User: How can a small helical binder grip a site where greasy side chains lie among backbone groups and charges that water already solvates? The target is a DUF2190 family protein from Oecophyllibacter saccharovorans.

Target sequence: MAVTPLSLQPGLALQQGLQTVFTAPGGTTVVTSGVAANSADSITTLSVSVTRAGGQAVFLIPARQVATMGTDLLPELSGLVLNKGDVLSAGGAGLQLVLNGYSLS

Starting minibinder: SREEFREFLKELARAAGEEITDEEIDNLFRYLSEEDFENMVDFYEKFKGDKEKIKLVFETIKKMGQYLPKMSPGQREFKISEFRKLLEILSQ

Here is the predicted structure of the unmutated complex.
């Protein structure tokens, strides 16, 4: 089994509503780290959910405030296993999102 | 025994090039089962020469030790379930 580093979301400015930030390709993907950074001049509420293929969204972070100039390291996402078609979604107006992980093949 | 599992976790951390605190270890004892620890030991014995697998698994374990107490019961159960899946996949 090969374990290959992968940039899952190299950078995205989030909107207020949940939006797709990563759709898992074939094989298996494991999320290891991420950053949601608030460069806005106000507090922003971060939400993160995972939707399994054919299933309903499950909130990993239902609502968490990120202080102005603050950074969230998304500890809930570490070790998250994603199969083909699984979708990560995130929202938080003004947050910049980066996600990293591994592809298992 | 708990003392043996504590020393195992410190050895696993060293193999990953990381550290783990006694507080993080105590949190793992609080929320993970004895079977979970036995599976971690089995994984380590089988894959201890595979640096990438060791680092991936340890990173997940350390985050659990740091953050499980701060999660709701539902979030904890989900996180632990995902960890069990990860071990199964990597043990193939």
């Amino acid at each position: 089994m090969a374990v290959t580093p992968l940039s899952l979301q190299p950078g995205l400015a989030l909107q207020q509503g949940l939006q797709t930030v990563f759709t898992a390709p074939g094989g298996t993907t494991v999320v290891t780290s991420g950053v949601a950074a608030n460069s806005a001049d106000s507090i922003t509420t971060l939400s993160v959910s995972v939707t399994r293929a054919g299933g309903q969204a499950v909130f990993l972070i239902p609502a968490r405030q990120v202080a102005t100039m603050g950074t969230d390291l998304l500890p809930e996402l570490s070790g998250l296993v994603l199969n083909k078609g699984d979708v990560l979604s995130a929202g938080g107006a003004g947050l910049q999102l980066v996600l990293n992980g591994y592809s298992l093949s | 025994s708990r003392e043996e599992f504590r020393e195992f976790l410190k050895e696993l951390a060293r193999a990953a090039g990381e550290e783990i605190t006694d507080e993080e270890i105590d949190n793992l004892f609080r929320y993970l089962s004895e079977e979970d620890f036995e599976n971690m030991v089995d994984f380590y014995e089988k894959f201890k020469g595979d640096k990438e697998k060791i680092k991936l698994v340890f990173e997940t374990i350390k985050k659990m030790g740091q953050y499980l107490p701060k999660m709701s019961p539902g979030q904890r159960e989900f996180k632990i379930s995902e960890f069990r899946k990860l071990l199964e996949i990597l043990s193939q």

Advisor: It must cover the nonpolar patches while replacing the hydrogen bonds it takes from water. Here the binder's fourth and fifth helices lie against the target's strands and a short helix. All structures and outcomes that follow are predictions, not measurements.

User: With that design as the baseline, does E82I/Q92W make a better or a worse binder?

Advisor: A far worse one, by prediction. The binder's Glu82 forms a salt bridge with target Arg52 and hydrogen-bonds to the backbone of target Val81, while its Gln92 only grazes target Met1. Isoleucine can make neither polar bond, a plausible cause, but this candidate has two mutations and no reliable modelled placement.

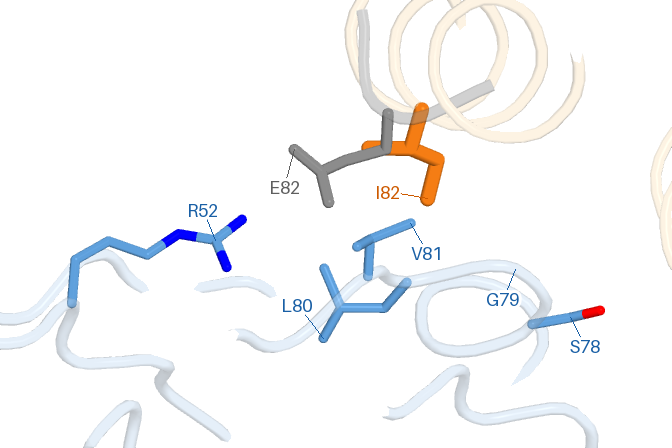
E82I near target Arg52 and Val81, with the old side chain gray, the new one orange and target residues blue. These views use one predicted model apiece and draw its polar contacts as dashes; a bond that most other predictions lack is treated as absent in the text.

User: I need at least the baseline's performance. Does E59D/K79Y clear that bar?

Advisor: No, it is predicted to fall far short. In the baseline, binder Lys79 hydrogen-bonds to the backbone of target Pro75, Glu76 and Ser78, and binder Glu59 brushes target Thr32. The mutant's position on the target is uncertain, and neither change can be singled out.

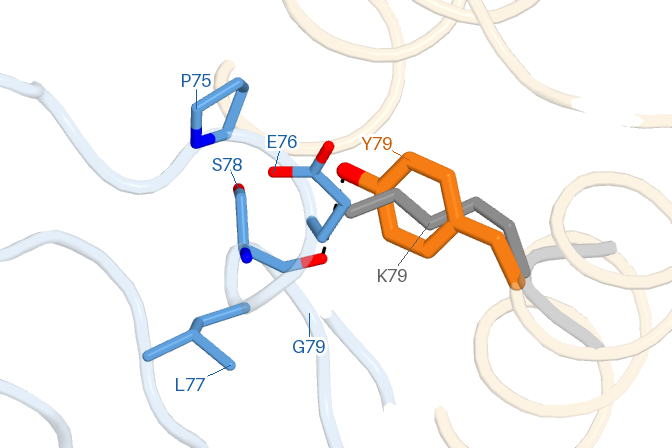
K79Y beside target Pro75, Glu76 and Ser78.

User: Does K79W push affinity up or down?

Advisor: Neither, in the prediction. Tryptophan keeps the bond to target Ser78 and rests against Pro75 and Glu76, while binder Lys63 gains a bond to target Thr32's backbone. These contacts may offset the lost hydrogen bonds. Lysine stays in the baseline.

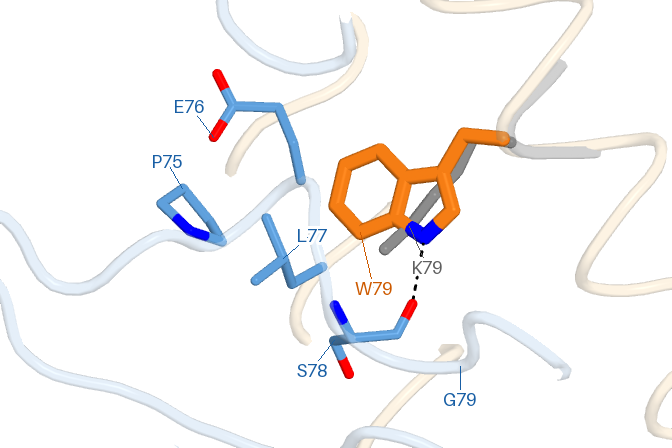
K79W beside target Pro75, Glu76 and Ser78.

User: How would K48R/T60V change the interaction?

Advisor: It is expected to strengthen it, and this candidate becomes the baseline. Binder position 48, in a loop, makes no lasting contact either way. On the fourth helix, Val60 sits against target Gly79 as threonine did, with a methyl replacing the hydroxyl. That may suit a close, dry contact, though the pair prevents assigning credit. Binder Glu52 and Leu56 gain packing on target Pro5 and Val30, respectively, while hydrogen bonds to target Tyr102 and Leu60 disappear.

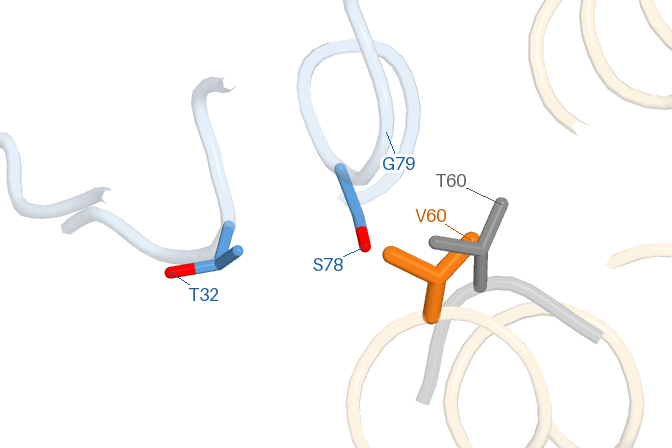
T60V near target Thr32, Ser78 and Gly79.

User: Should we expect an improvement from L56Y?

Advisor: No, expect a steep decline. Binder Leu56 nestles against target Val30 and Tyr102, and with tyrosine no convincing complex emerges. The larger ring and its hydroxyl probably fit poorly there.

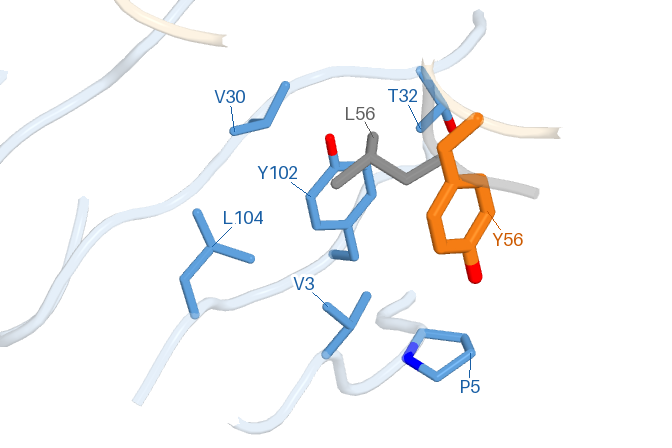
L56Y near target Val30 and Tyr102.

User: Does V60A leave binding unchanged?

Advisor: No, predicted binding drops sharply. Valine presses on target Gly79, whereas alanine scarcely reaches it. Since glycine has no side chain, the binder apparently must supply the bulk to close this gap.

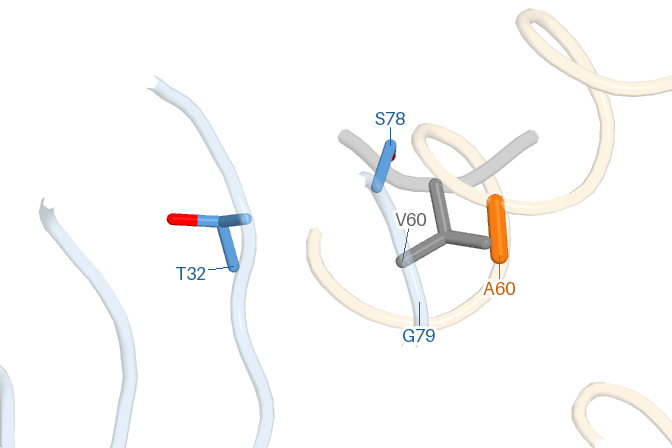
V60A near target Ser78 and Gly79.

User: Is the binder better or worse with E82D?

Advisor: Much worse, as modelled. Aspartate retains the salt bridge to target Arg52 and the bond to Val81's backbone, and even adds packing, so the contacts don't explain the drop. Perhaps the shorter side chain makes those bonds at a cost in geometry.

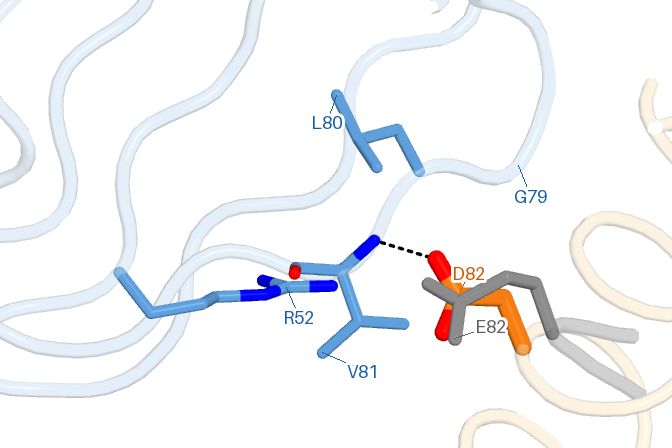
E82D near target Arg52, Leu80 and Val81.

User: Does L90W at least match the baseline?

Advisor: No, it is predicted to fall short. Leu90, late in the binder's fifth helix, contacts target Leu104, and tryptophan also reaches target Met1 and Val3. Yet binder Glu52 leaves target Pro5, so the big ring may displace its neighbours.

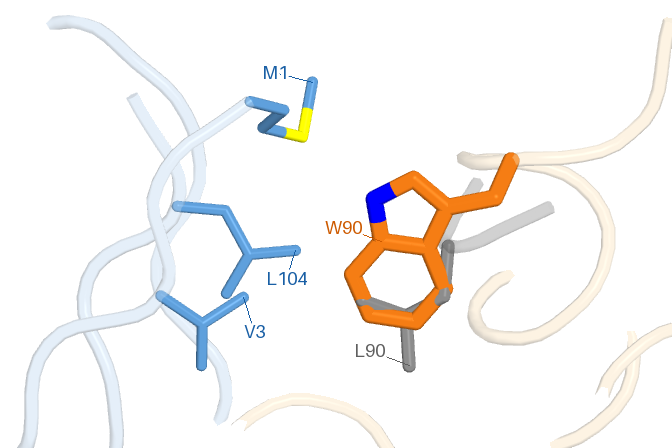
L90W near target Met1, Val3 and Leu104.

User: Which way does L86F move affinity?

Advisor: Down, by prediction. Phenylalanine meets target Val30 as leucine did, but binder Leu56 loses that same valine and binder Glu52 loses target Val3 and Pro5. Despite gains elsewhere, the ring seems to unseat part of the fourth helix.

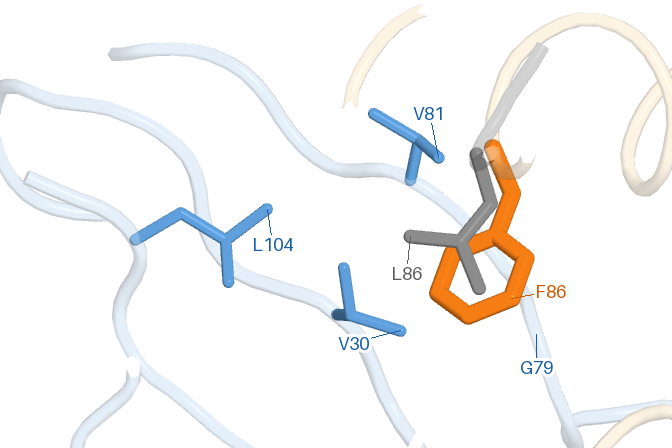
L86F near target Val30, Val81 and Leu104.

User: What would K63A/Q75R do to the interaction?

Advisor: Little, in the prediction, so the baseline stands. Alanine gives up binder Lys63's bond to target Thr32 and most of its contact with Ser78. Arg75 lies against target Leu60 and bonds to its backbone, where glutamine was only marginally in contact. Loss and gain may cancel.

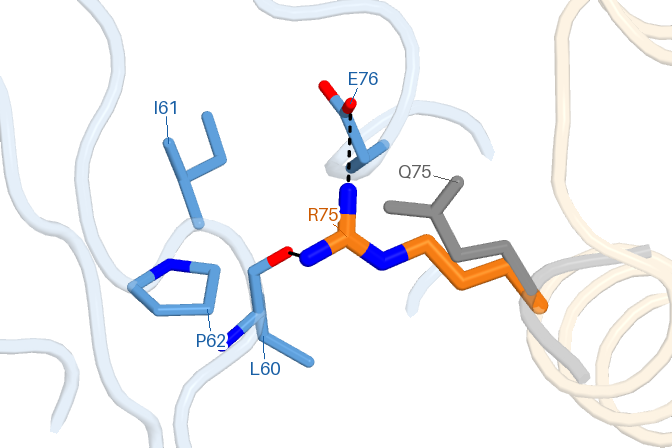
Q75R near target Leu60 and Glu76.

User: Would Y67L/E82D improve the binder?

Advisor: No, a large decline is expected. Leucine covers target Pro75 as tyrosine did, and aspartate keeps glutamate's polar partners, but binder Leu86 loses target Val30. E82D alone fares very poorly, so this says little about Leu67.

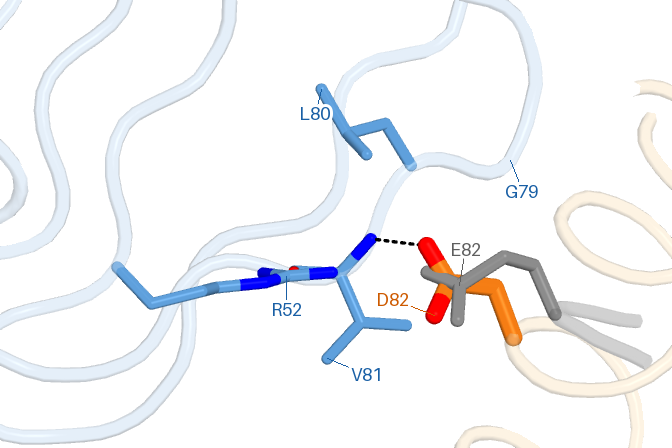
E82D near target Arg52 and Val81.

User: Is binding the same with E52L?

Advisor: No, predicted binding rises, making this the new baseline. Binder residue 52 touches target Val3 and Pro5 before and after. Both are nonpolar, so leucine likely covers them without the cost of stripping water from a carboxylate.

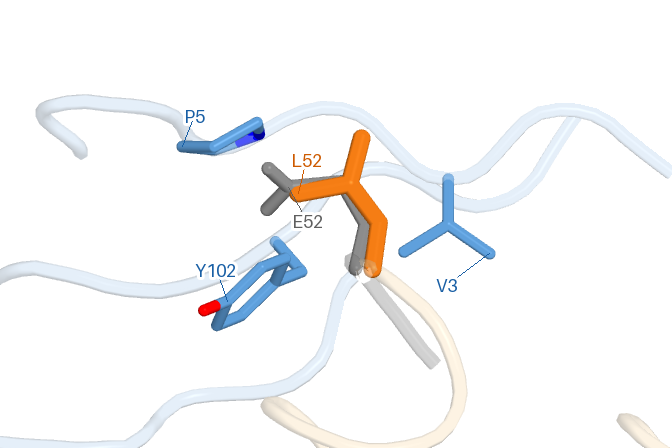
E52L near target Val3, Pro5 and Tyr102.

User: Does E59S/E77K give a better or a worse binder?

Advisor: Neither; it is modelled as comparable and is not carried forward. Serine only skims target Thr32, which binder Glu59 leaned on, and binder Lys63 loses its bond there. Binder position 77 has no persistent contact. The Thr32 contacts appear to contribute little.

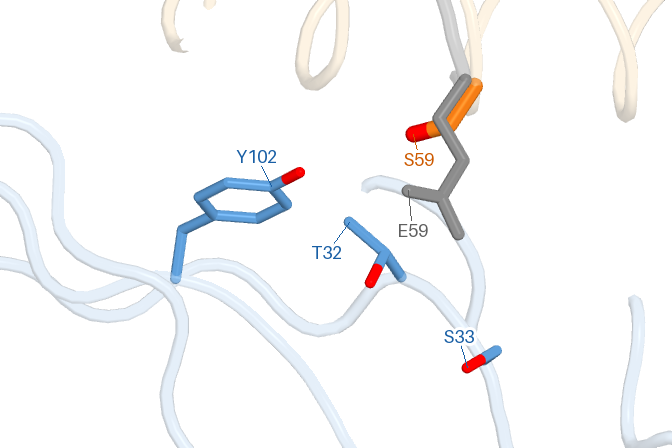
E59S near target Thr32 and Ser33.

User: Does E59S/Y67H hold the baseline's level?

Advisor: Yes, it is predicted to match it, without replacing it. The contacts with target Thr32 fade again, and histidine takes over tyrosine's place on target Pro75, suggesting that a smaller ring suffices.

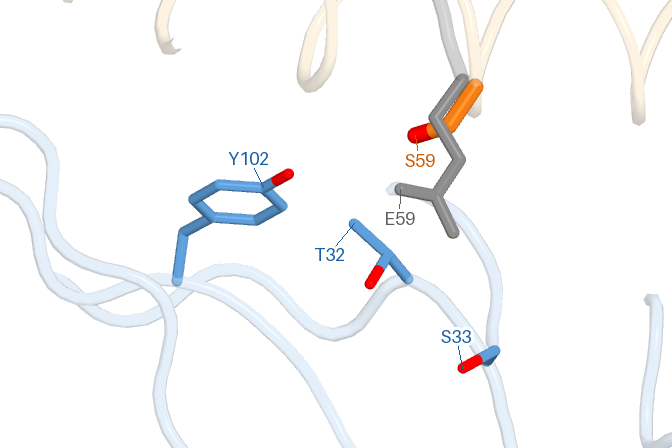
E59S near target Thr32, Ser33 and Tyr102.

User: Does L52M/L56N raise or lower affinity?

Advisor: It lowers predicted affinity greatly. Methionine keeps target Val3 but loses Pro5, and asparagine keeps target Tyr102 but loses Val30. A polar amide likely suits this greasy patch badly, although either mutation could contribute.

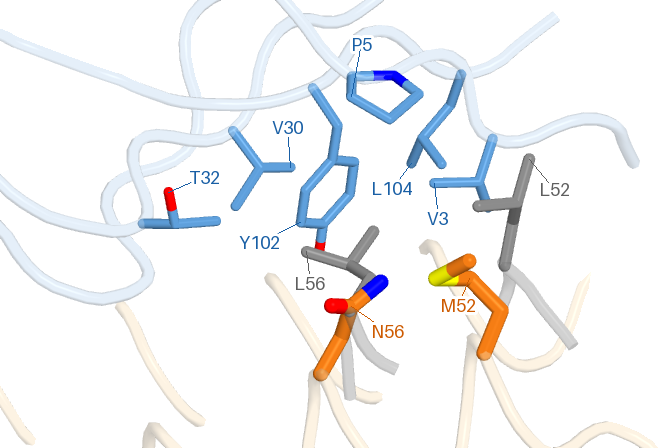
L56N and L52M near target Val3, Pro5, Val30 and Tyr102.

User: How would T21S affect the interaction?

Advisor: The prediction shows no real change, so threonine stays. Neither side chain at this binder loop position engages the target steadily.

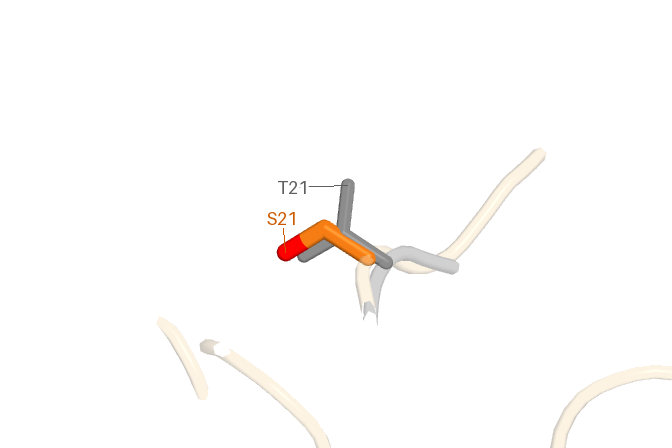
T21S, with no target residue close enough to draw.

User: Should we expect a gain from E45R/Y67H?

Advisor: No, expect no meaningful change, and the baseline remains. The charge reversal on the binder's third helix involves no stable target contact, and His67 again rests on target Pro75, as tyrosine does.

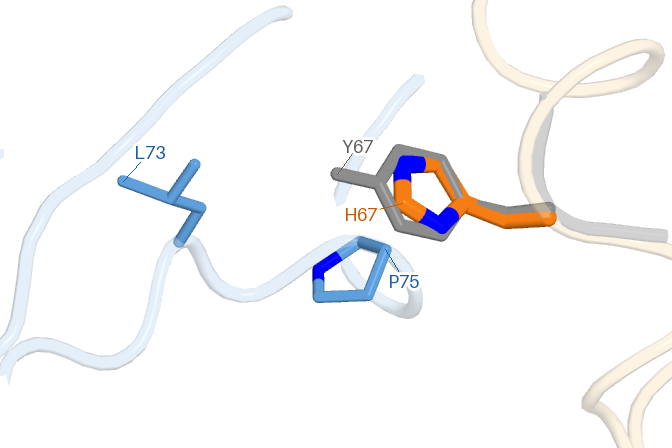
Y67H near target Leu73 and Pro75.

User: Which design comes out best overall?

Advisor: The one carrying K48R/E52L/T60V, predicted to bind far better than the start, with a confidently modelled interface.

Final sequence: SREEFREFLKELARAAGEEITDEEIDNLFRYLSEEDFENMVDFYEKFRGDKLKIKLVFEVIKKMGQYLPKMSPGQREFKISEFRKLLEILSQ

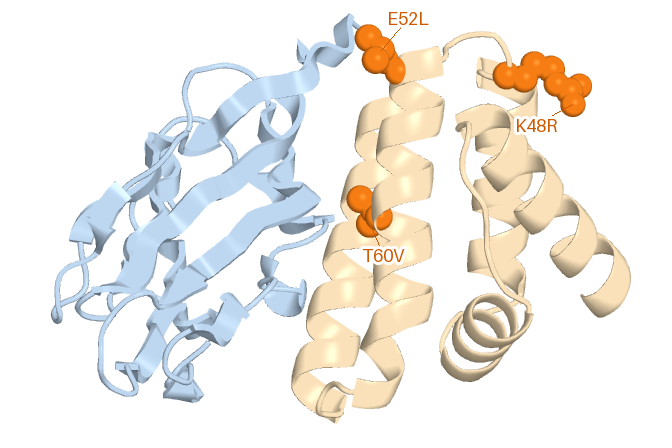
The whole final complex, with the target pale blue, the binder pale orange and the side chains that differ from the start as orange spheres.

User: What does this target want from a binder?

Advisor: The predictions favor medium-sized aliphatic side chains along its nonpolar strand surface. That means binder Leu52 on target Val3 and Pro5, Leu56 on target Val30 and Tyr102, Val60 on target Gly79, Leu86 on target Val30, and Leu90 on target Leu104. They also favor a full-length glutamate at binder position 82, bridging target Arg52 and the Val81 backbone.

There is more latitude around the target's short helix, where binder position 79 accepts lysine or tryptophan and position 67 tyrosine or histidine. The contacts with target Thr32 seem dispensable.

The predictions argue against aromatic bulk at binder positions 56, 86 and 90, a charged glutamate at 52, shrinking 60 to alanine, and shortening 82 to aspartate. They favor side chains that fit in size and polarity over ones that simply touch more of the target.